The target was a zinc finger DksA/TraR C4-type domain-containing protein from candidate-phyla bacteria. Its site consisted mainly of helical surface, with a short stretch of loop. The binder was a 123-residue nanobody.

Target sequence: MNTKQYQQALEDEQHIVVAELRTLGVENPENPGDWITTSSGVNEADENVVADRTEDWAARRATLALLETRYKNIIRALNKIEAGTYGTCEICNNAIETARLDANPAARTCKTHLEAEGELEN

Starting nanobody sequence: QVQLVESGGGLAQAGGSLRLSCAASGRTSSLNVMAWFRQPPGKEREFVAAGRWSSGATYYADSVKGRFTISRDNAKNTVYLQMNSLKPEDTAVYYCAAALFLVDFDSSQFQYWGQGTQVTVSS

All structures and binding effects reported here were computed, not measured. Residues are numbered sequentially along each chain, not by an antibody scheme. Each candidate was made from, and compared with, the best design so far, called the parent. Replacements always refer to the binder, and target residues are labelled as such.

The first candidate carried R52D and Y59I in CDR2. R52 had hydrogen-bonded to the backbone of target A103, while Y59 bonded to that of target D102 and packed against target A103. The replacements were predicted to compromise affinity severely. No reliable complex emerged, possibly because neither new side chain could donate those hydrogen bonds.

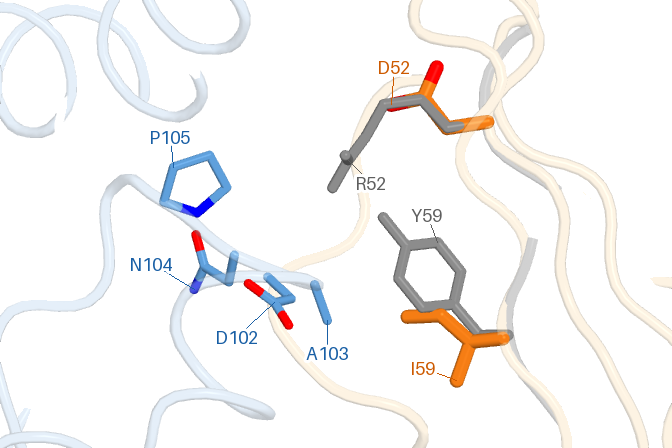
R52D and Y59I overlaid on the parent's pose near target D102 to P105, with old side chains in gray, new ones in orange and target residues in blue. These views use one predicted model apiece and draw its polar contacts as dashes; a bond that most other predictions lack is treated as absent in the text.

The next candidate combined L102P, V103E and D106S in CDR3. The backbones of L102 and V103 had hydrogen-bonded to target R70 and N104, respectively. L102 also lay against target A103, and D106 had no stable contact. The computed outcome was positive for binding, and this became the parent.

The binder shifted. E103 formed a salt bridge and a backbone hydrogen bond with target R100 and bonded to target N104, although it sat near the like-charged target E117. P102 only grazed the target, and S106 stayed clear. Binder N32 gained a hydrogen bond and R52 a salt bridge, both to target E13. These polar pairings plausibly outweighed the packing lost at target L66, L67 and A103.

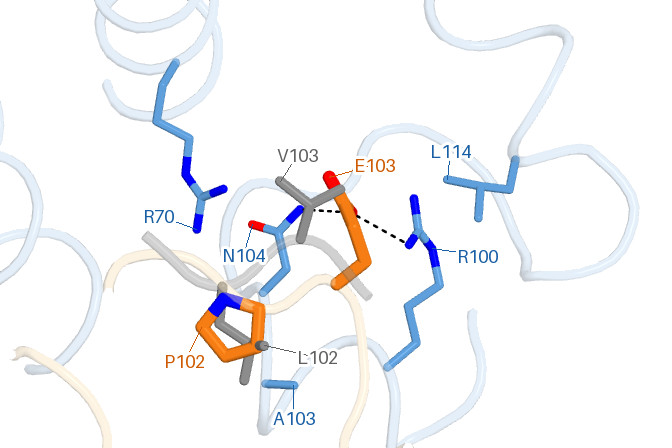
V103E and L102P near target R70, R100, A103 and N104.

N32Y, R52Y and D104R followed. N32, in CDR1, had contacted target E13 and I16. R52 had paired with target E13, packed against target A9 and P105, and bonded to the backbone of target D102 and A103. D104 had only brushed the surface. The predicted verdict was severe impairment, with no credible pose. Two bulky rings probably could not reproduce the polar network around target E13.

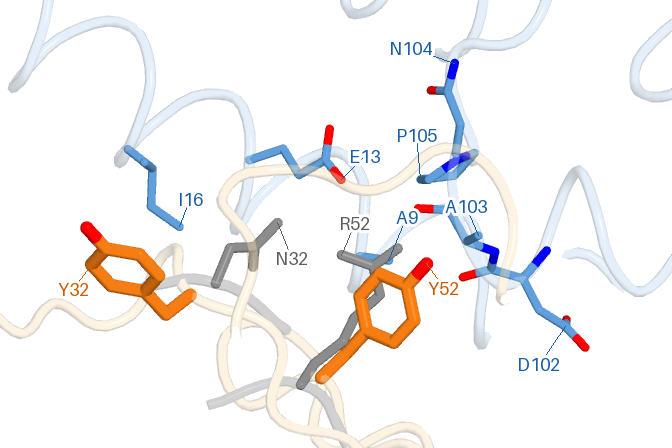
R52Y and N32Y overlaid on the parent's pose near target E13, I16, D102 and A103.

Another candidate introduced Y59P, L100V and F101P. Y59 had rested on target D102, L100 had grazed target I16, and F101 had packed against target E13, I16, V17 and R70. This variant was expected to bind far less tightly than the parent. P101 kept the same partners and V100 reached target E20 and L67, but P59 lost contact. In the shifted pose, binder R52 lost its bond to target D102 and approached target R70, suggesting charge repulsion as one cause.

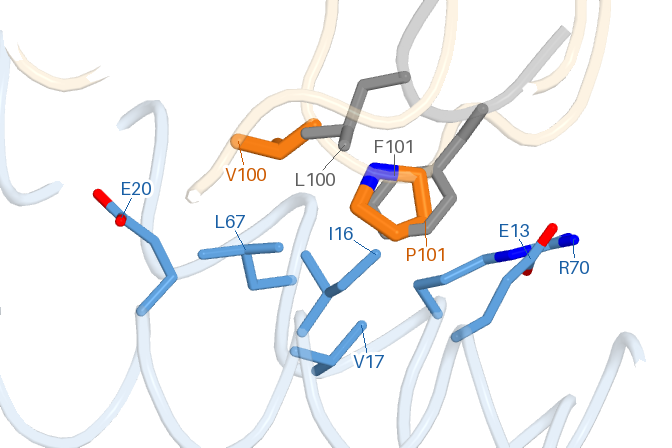
F101P and L100V near target I16, V17, E20, L67 and R70.

N32T, R52I and D104S altered the two binder residues bonded to target E13, plus the marginal contact at D104. They reduced predicted affinity sharply. T32 retained only the packing on target I16, and I52 and S104 hardly reached the target. Losing both bonds to target E13 and the backbone bonds of R52 was the likely cost.

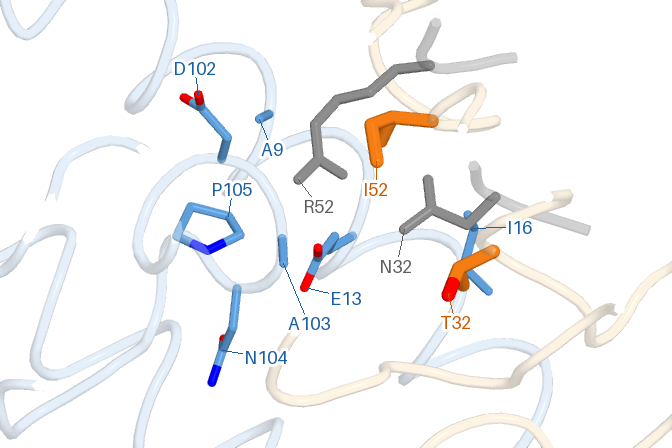
R52I and N32T near target E13, I16, D102 and A103.

S54A and Y59A were tested in CDR2, where S54 had skimmed target D12 and Y59 had packed against target D102. The computed effect on binding was favorable, and both were carried forward. A54 settled against target D12, A59 kept the contact with target D102, and binder E103 gained packing on target L114. Small side chains may have allowed a closer fit, though the two contributions were not separated.

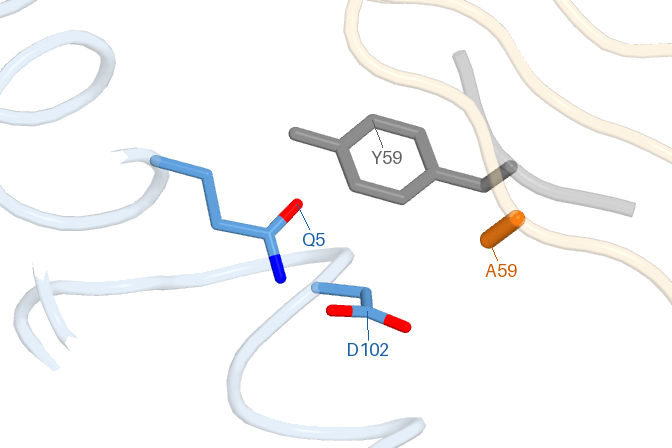
Y59A near target Q5 and D102.

R52G was then paired with F105Y. R52 had linked target E13 to the backbone of target D102 and A103, and F105 had packed against those same two residues. The prediction was a major impairment, and no dependable pose was found. Glycine removed the whole bridging side chain, a plausible cause, although the added hydroxyl at position 105 may also have mattered.

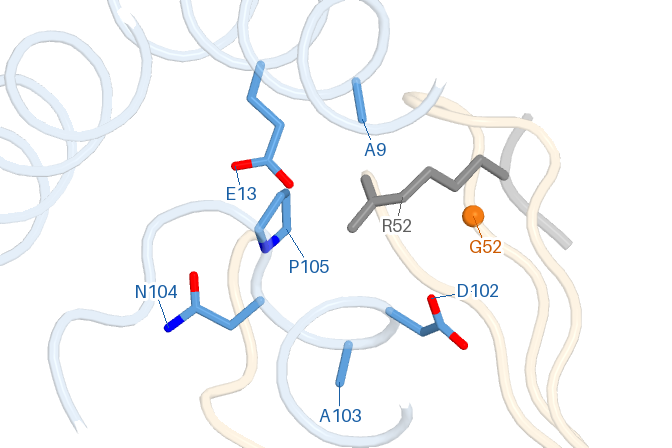
R52G near target A9, E13, D102 and A103.

A further candidate held S55T, E103D and F105Y. S55 had lightly touched target Q8 and D12, E103 had engaged target R100, N104 and L114, and F105 had lain on target D102 and A103. Modelled binding was much weaker than the parent's, without a reliable complex. Aspartate kept the charge but, being one carbon shorter, may have fallen short of target R100.

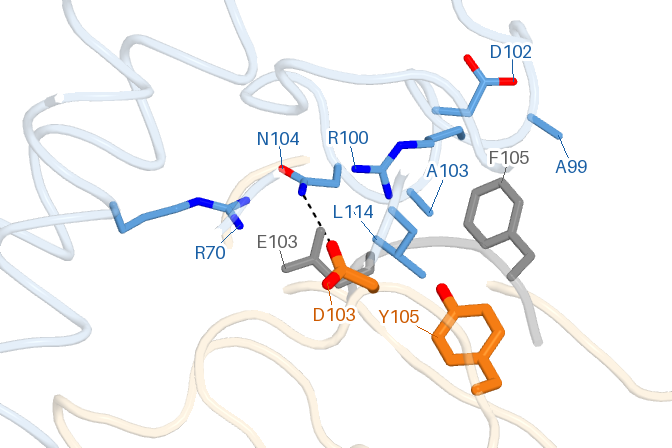
E103D and F105Y near target R100, D102, A103 and N104.

A59Y, P102L and E103V restored three starting residues. A59 had contacted target D102, P102 had grazed target A103 and N104, and E103 had held the salt bridge to target R100. The reversions were predicted to lower affinity greatly. The original backbone bonds to target R70 and N104 returned, as did packing on target L66 and L67. However, the salt bridges to target R100 and E13 disappeared, supporting the inference that they were worth more than the recovered contacts.

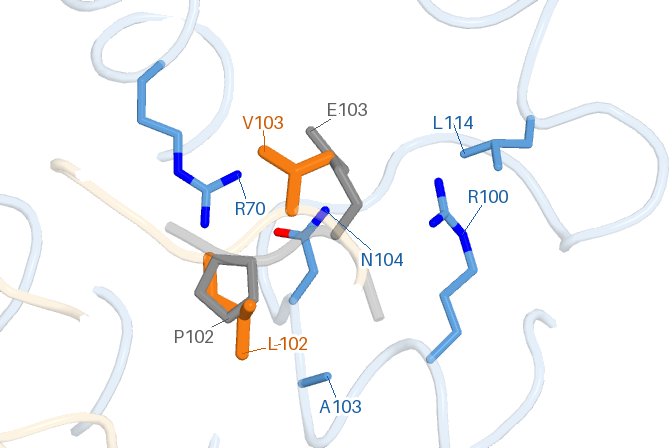
E103V and P102L near target R70, R100, A103 and N104.

S30A, L100A and F105W came next. S30 had just reached target E20, L100 had packed against target I16, and F105 against target D102 and A103. The computed outcome was negative for binding. A30 remained marginal and W105 kept the same partners, but A100 lost contact and binder E103 left target L114. Reduced nonpolar packing may explain the decline.

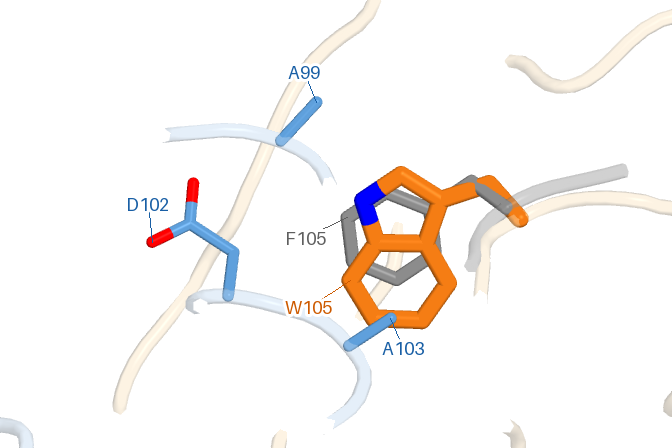
F105W near target A99, D102 and A103.

Another candidate combined L31M, F101S and F105W. L31 had brushed target I16, F101 had covered the patch around target I16 and V17, and F105 had rested on target D102 and A103. The predicted result was strong impairment, with no trustworthy pose. A small, polar serine was probably a poor substitute for the ring on that patch.

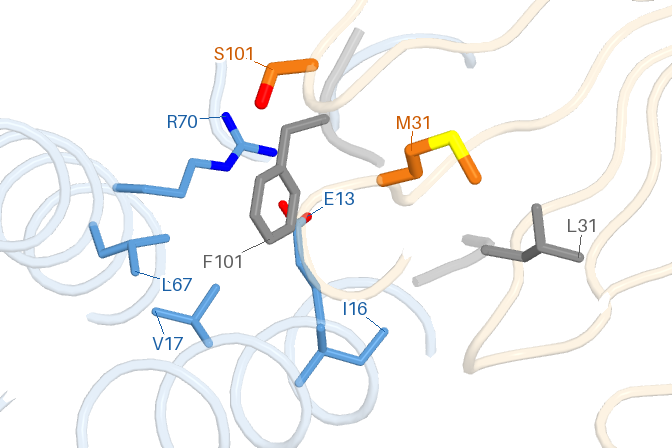
F101S and L31M near target E13, I16, V17 and R70.

F101N, E103D and F105Y changed the CDR3 residues facing target I16 and V17, target R100, and target D102 and A103, respectively. The variant was expected to bind far more weakly than the parent and yielded no convincing complex. Asparagine presumably packed poorly, but E103D and F105Y had already appeared together in a much weaker candidate, so its share was unclear.

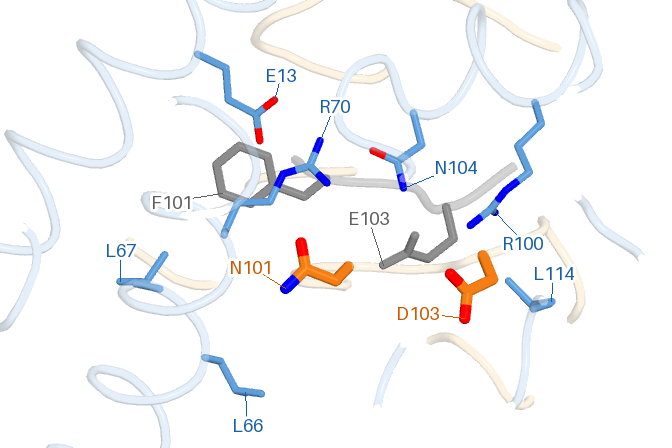
E103D and F101N near target E13, R70, R100 and N104.

R52Y, A59V and P102S replaced the arginine paired with target E13, the alanine on target D102 and the proline grazing target A103 and N104. Predicted affinity fell steeply, and the binder could not be placed reliably. Loss of the arginine's charge and hydrogen bonds was again a likely contributor.

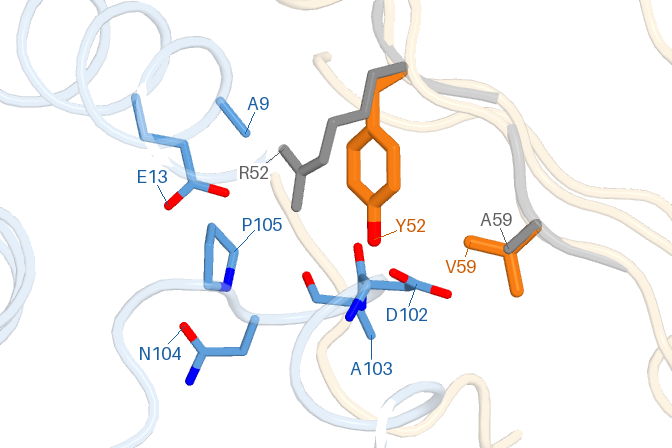
R52Y and A59V overlaid on the parent's pose near target E13, D102, A103 and P105.

S30Y and F101Y were introduced where S30 had skimmed target E20 and F101 had packed against target E13, I16, V17 and R70. The computed effect on binding was strongly negative. Y30 made no stable contact, while Y101 exchanged target I16 for L67. The hydroxyl may have displaced the ring, but these modest changes did not fully explain so large a loss.

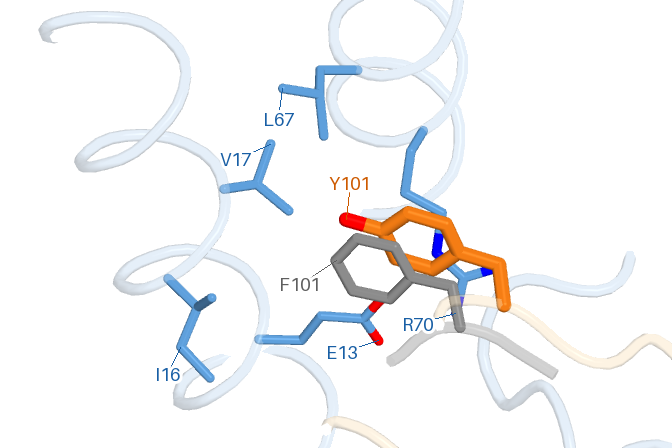
F101Y near target I16, V17, L67 and R70.

W53R, L100M and Q109S were tested together. Of the old residues, only L100 had a steady contact, with target I16. The predicted verdict was improvement, and the candidate became the parent. M100 spanned target I16 and E20, R53 and S109 made no lasting contact, and binder E103 lost its packing on target L114. The longer, flexible methionine may have covered the helix better, though indirect effects of the other replacements could not be excluded.

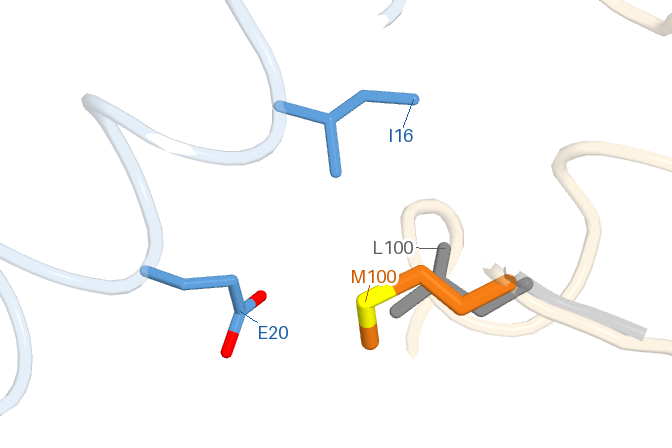
L100M near target I16 and E20.

This design was the best overall. It carried W53R, S54A, Y59A, L100M, L102P, V103E, D106S and Q109S, and was predicted to bind far better than the starting nanobody. Its interface was modelled with confidence and also included a salt bridge from binder R27 and a hydrogen bond from binder S29, both to target E20.

Final nanobody sequence: QVQLVESGGGLAQAGGSLRLSCAASGRTSSLNVMAWFRQPPGKEREFVAAGRRASGATAYADSVKGRFTISRDNAKNTVYLQMNSLKPEDTAVYYCAAAMFPEDFSSSSFQYWGQGTQVTVSS

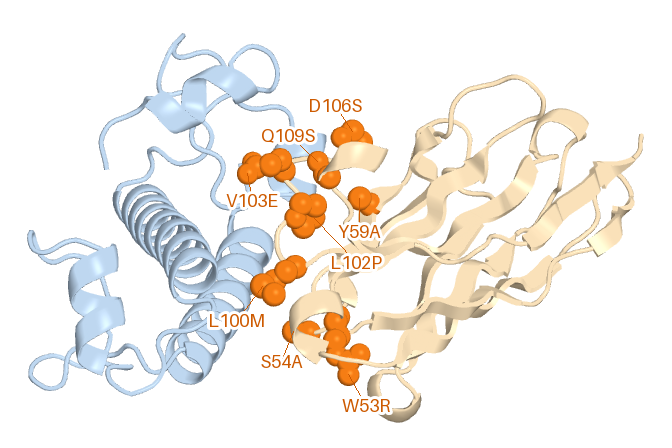
The final complex, with the target in pale blue, the binder in pale orange and side chains that differ from the start as orange spheres.

Overall, the predictions favored complementary charges on either side of a nonpolar contact. Binder R52, supported by N32, paired with target E13 and also bonded to the backbone of target D102 and A103. Binder E103, introduced alongside P102, paired with target R100. Nonpolar packing came from F101 on target I16 and V17, M100 on target I16 and E20, and F105 on target D102 and A103, while alanine suited binder positions 54 and 59.

The predictions argued against replacing binder R52 or F101, shortening E103, trimming position 100 to alanine or valine, and enlarging F105 to tyrosine or tryptophan. Because every candidate combined several replacements, these preferences rest on recurring patterns and modelled contacts rather than isolated effects.